The target is an HMA domain-containing protein from Aequorivita.

Target sequence: MFELTTLDLNQTTTLNQQVLVFGSNIDTQLKETVVKVLLQDLPGVTDISVDRDNWERILRLECNPEVPSDLVVAKVRSIGFKCYELVG

Starting nanobody (both chains are numbered sequentially): QVQLVESGGGLVQAGGSLRLSCAVSGRTSSINFGGWFRQAPGKEREFVATITWSGGSTLYADSVKGRFTISRDTAKNMVFLQMNSLKIEDTALYYCAVYRVRPLGFGDVDIDPDYWGQGTQVTVSS

Predicted starting complex, target first:
């Protein structure tokens, strides 16, 4: 097993993180828990937080750059929540 | 309806271990999640751990990560919480819950836990 393959994957997939930010209707602790457990299995997601006090109920993901925002939106919507990307 | 019975609580010294069990009976086909919550005297009930019923994915409160492990047995309709390296601040009444996500349409959902157990006391002494 070549260590080069391991180093290449780590450098390619983990050197940069992006931050994806979404508006939502995640307004309770249990809703936040449900969404976090749903999203934590997406490859490349390293942190998930929700600002439930913000009027847009901001869902924030730290993840590798390969994670598509549309995948996150589709995943959250698949269980009935509102979710839309906030672009700067 | 759904009934939940917790067991496995007790008195244990700090650094010790306990395993909590929750037997779920009744109409279990609607369960999406199992969970454990706890309430210490004078505090609000707080989240401890949750597990997805079909996939087995887990999430933990920061205060218990690395020490507690939630699991479930879908064939026996049971939820478990293995508690290791117990601390005095883990002392609480522990509740099992099962719950589902009910989409109401247009982005609205209902996920209040419909069913809670009676709780099992965990007391950690120094």
């Amino acid at each position: 097993m070549f260590e080069l393959t391991t180093l290449d994957l780590n450098q390619t997939t983990t050197l940069n993180q992006q931050v994806l930010v979404f508006g939502s209707n995640i307004d309770t602790q249990l809703k936040e828990t449900v969404v976090k457990v749903l999203l934590q299995d997406l490859p490349g997601v390293t942190d998930i937080s929700v600002d439930r006090d913000n009027w847009e109920r901001i869902l924030r993901l730290e993840c590798n750059p390969e994670v598509p925002s549309d995948l996150v939106v589709a995943k959250v919507r698949s269980i009935g929540f509102k979710c839309y990307e906030l672009v700067g | 309806q759904v009934q939940l019975v917790e067991s496995g609580g007790g008195l244990v010294q700090a650094g010790g271990s306990l395993r909590l069990s929750c037997a779920v009976s009744g109409r279990t086909s609607s369960i999406n999640f199992g969970g454990w919550f706890r309430q210490a005297p004078g505090k609000e009930r707080e989240f401890v751990a949750t597990i997805t019923w079909s996939g087995g994915s887990t999430l933990y409160a920061d205060s218990v990560k690395g020490r507690f492990t939630i699991s479930r047995d879908t064939a026996k309709n049971m939820v478990f919480l293995q508690m290791n390296s117990l601390k005095i601040e883990d002392t609480a009444l522990y509740y099992c819950a099962v719950y589902r996500v009910r989409p109401l349409g247009f982005g609205d959902v209902d996920i209040d836990p419909d069913y809670w157990g009676q709780g099992t006391q965990v007391t950690v002494s120094s």

Every structure and binding effect described here is a computational prediction, not a measurement.

## Step 1: Positions 52 and 113

If the binder undergoes Thr52Leu and Pro113Gly, its complex is predicted to form about as readily. In CDR2, Leu52 only grazes target Val37, against which threonine packed. In CDR3, Gly113 gives up proline's contact with target Leu30. Both contacts seem dispensable, and the starting design remains the baseline.

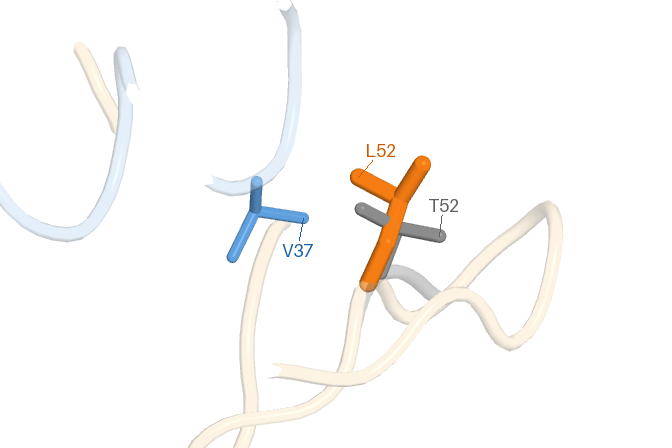
Thr52Leu beside target Val37, with the old side chain gray, the new one orange and target residues blue. The close-ups each come from a single predicted structure, whose polar contacts are dashed; a bond that most other predictions lack is treated as absent in the text.

## Step 2: Positions 99 and 107

Engineered into the baseline, Tyr99Gln and Gly107Met loosen predicted binding. In CDR3, Tyr99 packed against target Leu30, and the Gly107 backbone hydrogen-bonded to target Asn25. The variant has no reliable pose, so the cause is uncertain, and it is dropped.

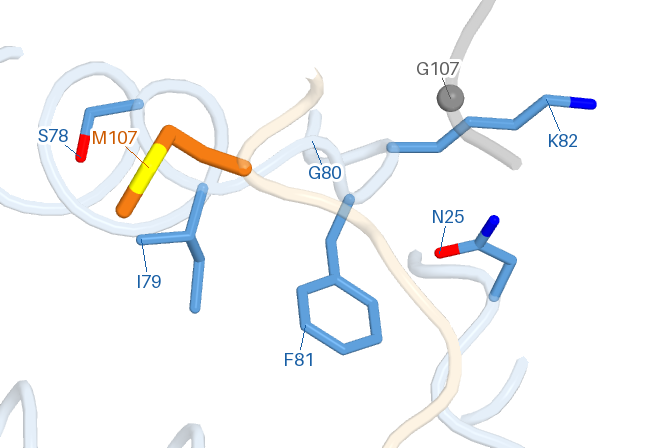
Gly107Met laid onto the baseline pose, near target Asn25 and Gly80.

## Step 3: Positions 52, 57, 99 and 108

The combination of Thr52Gln, Ser57Pro, Tyr99Phe and Asp108Arg is predicted to reduce affinity. Proline cannot replace the hydrogen bond from Ser57 to target Asp41, and arginine reverses a CDR3 charge near target Asn25. Without a dependable pose, neither can be blamed. The baseline stands.

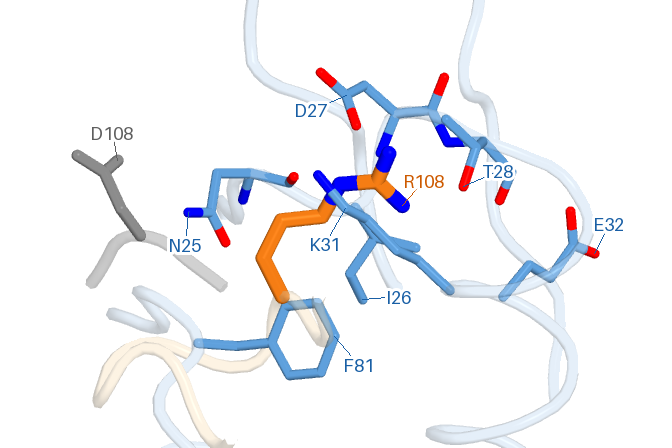
Asp108Arg overlaid on the baseline pose, near target Asn25 and Lys31.

## Step 4: Positions 33 and 57

With Phe33Met and Ser57Tyr, the complex is expected to form less readily and is not carried forward. Phe33, in CDR1, rested on target Val34 and Val37. Methionine is more flexible, and tyrosine may be too long to copy serine's bond to target Asp41, but no trustworthy pose tests either idea.

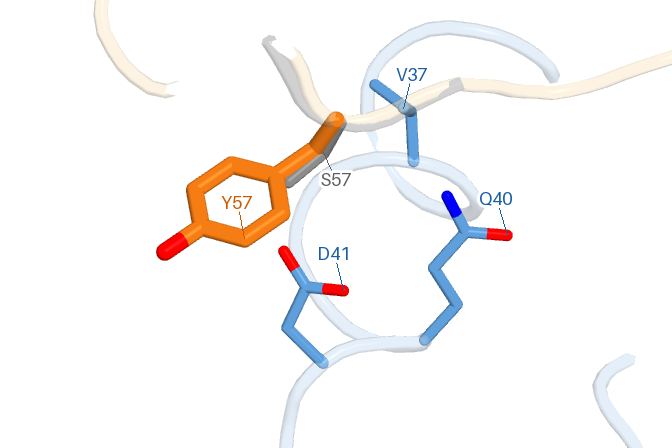
Ser57Tyr laid onto the baseline pose, with target Val37, Gln40 and Asp41.

## Step 5: Positions 107 and 113

Introduced together, Gly107Tyr and Pro113Gly roughly preserve predicted binding. Tyr107 trades the backbone bond to target Asn25 for a hydrogen bond to target Arg77, while Gly113 only brushes target Leu30. Position 107 thus appears to have room for a large side chain, though the baseline is unchanged.

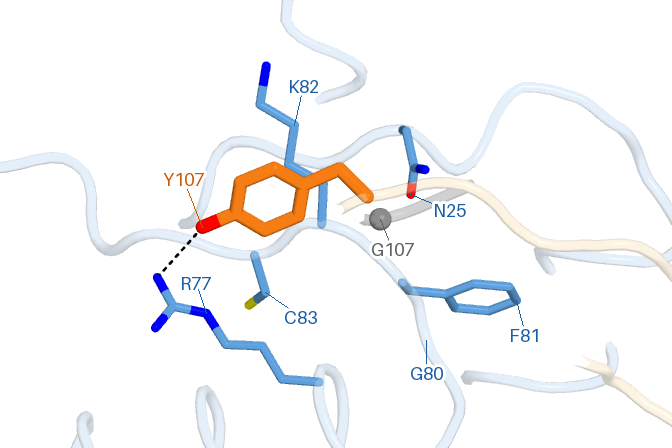
Gly107Tyr with target Asn25, Arg77 and Phe81.

## Step 6: Positions 33, 57, 58 and 99

The variant carrying Phe33Tyr, Ser57Ile, Thr58Ser and Tyr99Arg has lower computed affinity and is discarded. It adds a hydroxyl and a charge where the binder met target Val34, Val37 and Leu30. Burying polar groups against hydrocarbon is costly, although the pose is too uncertain to confirm this explanation.

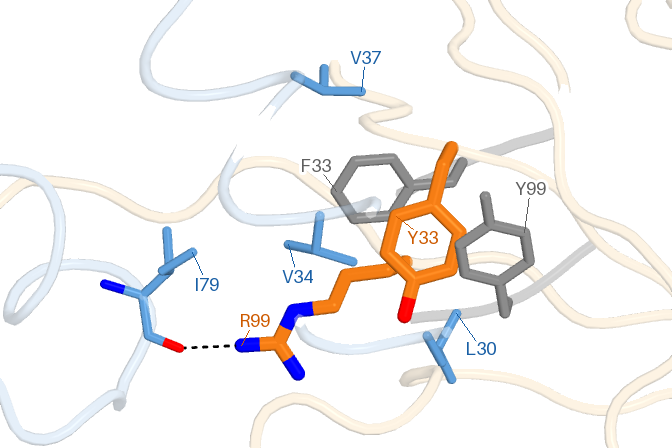
Phe33Tyr and Tyr99Arg with target Leu30, Val34, Val37 and Ile79.

## Step 7: Positions 103 and 107

If CDR3 takes Pro103Leu and Gly107Glu, the complex is predicted to form less readily. Pro103 lay only lightly against target Ile79 and Gly80, so its ring may matter more for loop shape than for contact. No clear pose emerges, and the baseline is kept.

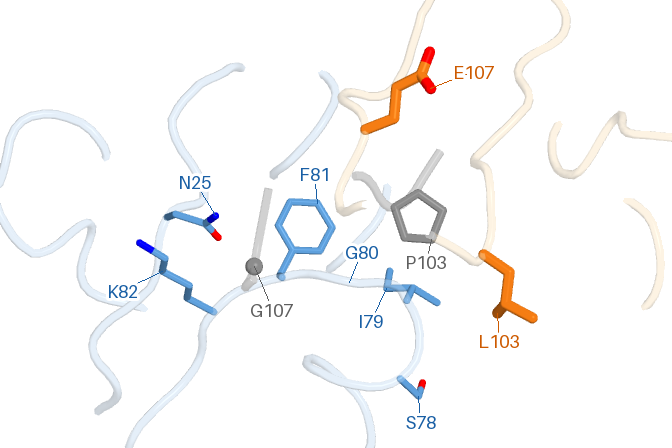
Gly107Glu and Pro103Leu overlaid on the baseline pose, near target Asn25, Ile79 and Gly80.

## Step 8: Positions 59, 106, 107 and 111

Built into the baseline, Leu59Asn, Phe106Leu, Gly107Thr and Ile111Leu weaken modelled binding and are dropped. Leu59, in CDR2, covered target Thr33, Lys36 and Val37, and Ile111, in CDR3, covered target Leu30, Lys31 and Val34. A polar asparagine and a differently branched leucine could disturb this packing, but the variant cannot be placed reliably.

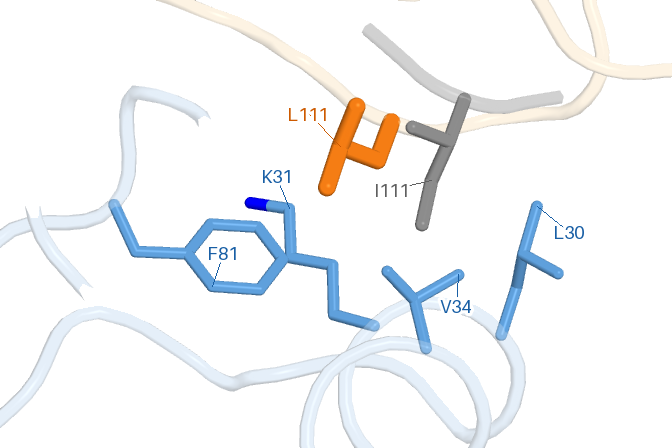
Ile111Leu with target Leu30, Lys31, Val34 and Phe81.

## Step 9: Positions 33, 52, 109 and 111

Together, Phe33Val, Thr52Leu, Val109Thr and Ile111Val are predicted to enhance affinity greatly. The binder shifts on the target. Val33 packs against target Leu30 and Val34, Leu52 against target Val34 and Val37, and Val111 against target Lys31 and Phe81. Thr109 exchanges valine's packing for a hydrogen bond to the backbone of target Gly80.

Elsewhere, binder Asn32 bonds to the backbone of target Ile79, binder Thr50 bonds to target Thr33, and framework Phe37 meets target Gln29. The bonds from Ser57 and Gly107 disappear. Smaller side chains at 33 and 111 may let the surfaces settle together, though no single substitution can be credited. This variant becomes the baseline.

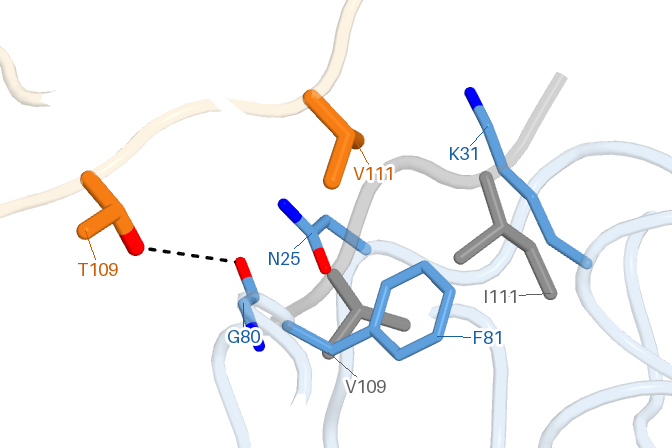
Ile111Val and Val109Thr, with the old binder laid onto the new pose, beside target Lys31, Gly80 and Phe81.

## Step 10: Positions 33 and 114

With Val33Asp and Asp114Val, the complex is expected to form far less readily. Asp33 loses target Leu30 and sets a charge against nonpolar target Val34. Val114, in CDR3, still packs on target Thr28 and Leu30 but cannot make aspartate's hydrogen bond to the threonine. Either mismatch could be costly, and neither substitution is kept.

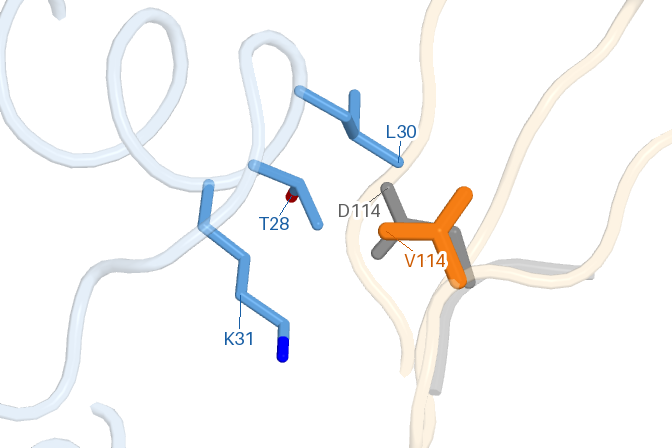
Asp114Val with target Thr28, Leu30 and Lys31.

## Step 11: Positions 50 and 111

Engineered into the baseline, Thr50His and Val111Tyr sharply loosen predicted binding. Thr50, in CDR2, bonded to target Thr33 and packed on target Thr33, Val34 and Val37. Histidine keeps only the Val34 contact, and Tyr111 finds no stable partner. The binder sits differently, suggesting that at least one ring is too bulky. The baseline stays.

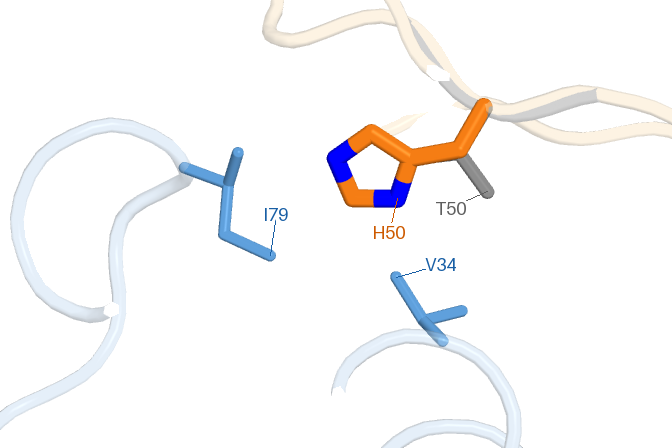
Thr50His, with the old binder laid onto the new pose, near target Val34 and Ile79.

## Step 12: Positions 52, 59, 111 and 112

The set Leu52Phe, Leu59Thr, Val111Gly and Asp112Leu greatly reduces computed affinity and is discarded. It alters both leucines that cover target Val37 and removes the side chain that met target Lys31 and Phe81. Poorer hydrophobic fit is plausible, but there is no credible pose to inspect.

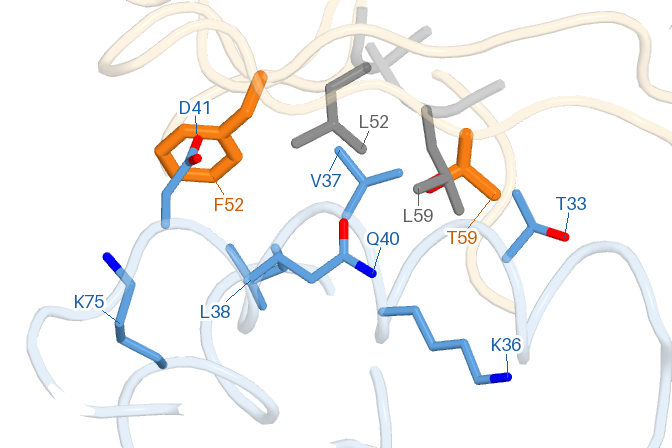
Leu59Thr and Leu52Phe with target Thr33, Lys36 and Val37.

## Step 13: Positions 33 and 114

If the binder undergoes Val33Trp and Asp114Tyr, its complex is predicted to form much less readily. Two large rings replace compact residues that both touched target Leu30. Crowding is a reasonable guess, since no pose is well defined. The baseline is retained.

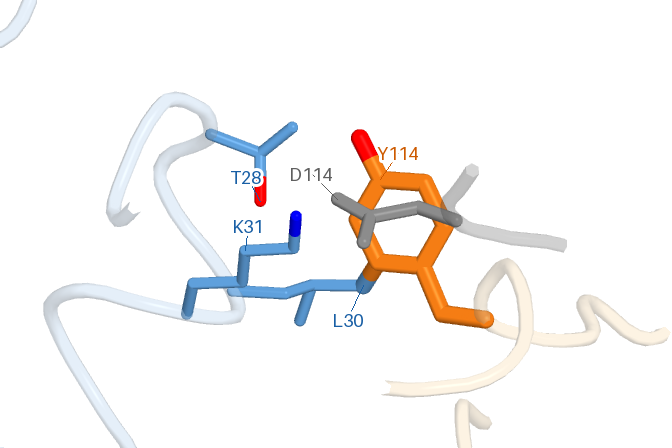
Asp114Tyr with target Thr28, Leu30 and Lys31.

## Step 14: Positions 33, 52, 58 and 109

Added to the baseline, Val33Phe, Leu52Ser, Thr58Ala and Thr109Val weaken predicted binding. The binder shifts, Phe33 reaches target Val34, Val37 and Ile79, and Ser52 bonds to target Asp41. Val109 packs on target Gly80 in place of threonine's hydrogen bond, while Ala58 keeps the backbone bond to target Gln40. The new contacts apparently fail to offset the losses, which include those of binder Asn32 and Phe37. The variant is dropped.

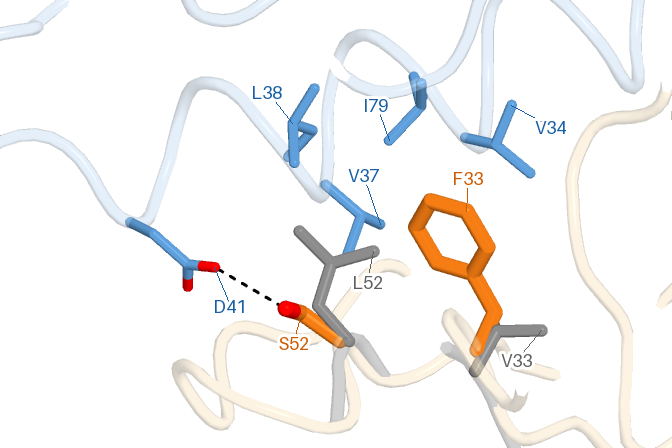
Val33Phe and Leu52Ser, with the old binder laid onto the new pose, beside target Val34, Val37 and Asp41.

## Step 15: Positions 52, 101, 106 and 109

The variant with Leu52Arg, Val101Leu, Phe106Leu and Thr109Val has far lower predicted affinity and is not kept. Arginine brings a charge to the site facing target Val34 and Val37, while positions 101 and 109 both met target Gly80. The unresolved pose leaves their contributions unknown.

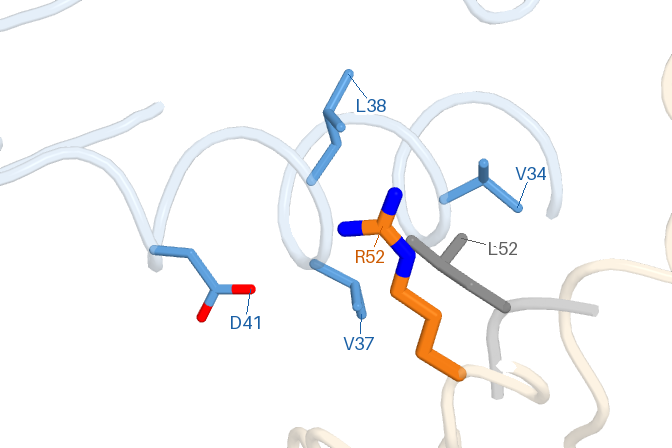
Leu52Arg with target Val34, Val37 and Asp41.

## Step 16: Positions 58 and 114

With Thr58Ile and Asp114Glu, the complex is expected to form less readily. Both positions keep their hydrogen bonds, to target Gln40 and Thr28 respectively. However, binder Asn32 loses its bond to target Ile79, and binder Val33 and Thr50 lose some packing. The larger side chains may nudge the interface out of register. The baseline holds.

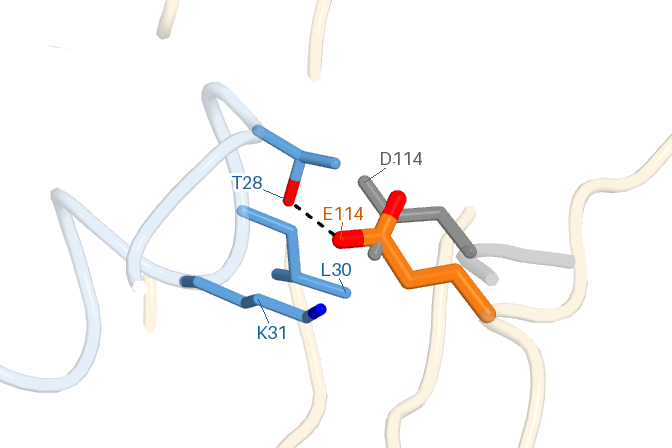
Asp114Glu with target Thr28, Leu30 and Lys31.

## Step 17: Positions 35 and 99

Engineered into the baseline, Gly35Ala and Tyr99Met tighten predicted binding. Ala35, in CDR1, only grazes target Leu30, as glycine did. Met99 keeps tyrosine's contacts with target Val34 and Phe81 but releases target Leu30 and Lys31. Binder Asn32 gains packing on target Ile79, and binder Val111 on target Gly80, while the hydrogen bonds from binder Thr109 and Asp112 disappear. Flexible methionine may fit better, or alanine may steady the fold, but the contacts do not settle this. Both are carried forward.

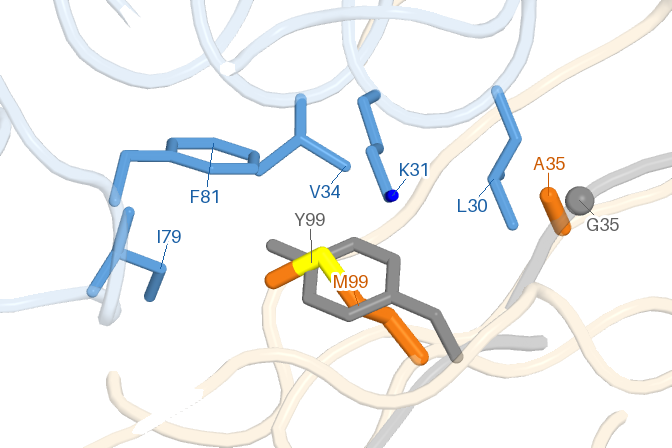
Tyr99Met and Gly35Ala with target Leu30, Val34 and Phe81.

## What the target wants from a binder

The best design comes from step 17 and is predicted to bind far more tightly than the start. It carries Phe33Val, Gly35Ala, Thr52Leu, Tyr99Met, Val109Thr and Ile111Val.

Final sequence: QVQLVESGGGLVQAGGSLRLSCAVSGRTSSINVGAWFRQAPGKEREFVATILWSGGSTLYADSVKGRFTISRDTAKNMVFLQMNSLKIEDTALYYCAVMRVRPLGFGDTDVDPDYWGQGTQVTVSS

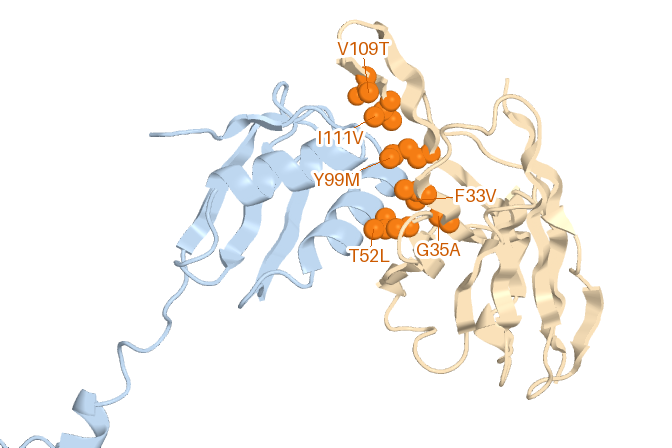
The final complex, with the target pale blue, the binder pale orange and side chains that differ from the start as orange spheres.

The predictions favor modestly sized, nonpolar side chains against the target's helical face and neighboring loop. Binder Val33 and Met99 cover target Val34, Leu52 and Leu59 cover target Val37, and Val101 and Val111 meet the target's Gly80–Phe81 loop. Framework Phe37 and Phe47 add packing on target Gln29, Leu30 and Thr33.

They also favor short polar groups at specific sites: binder Thr50 to target Thr33, binder Asp114 to target Thr28, and binder Asn32 to the backbone of target Ile79. Binder position 58 bonds to target Gln40 through its backbone.

Because substitutions were always combined, the cautions are inferences. The predictions argue against charges at binder positions 33, 52 and 99, bulky rings at 33, 50 and 111, polar replacements for Leu59, and replacing Asp114, even with glutamate.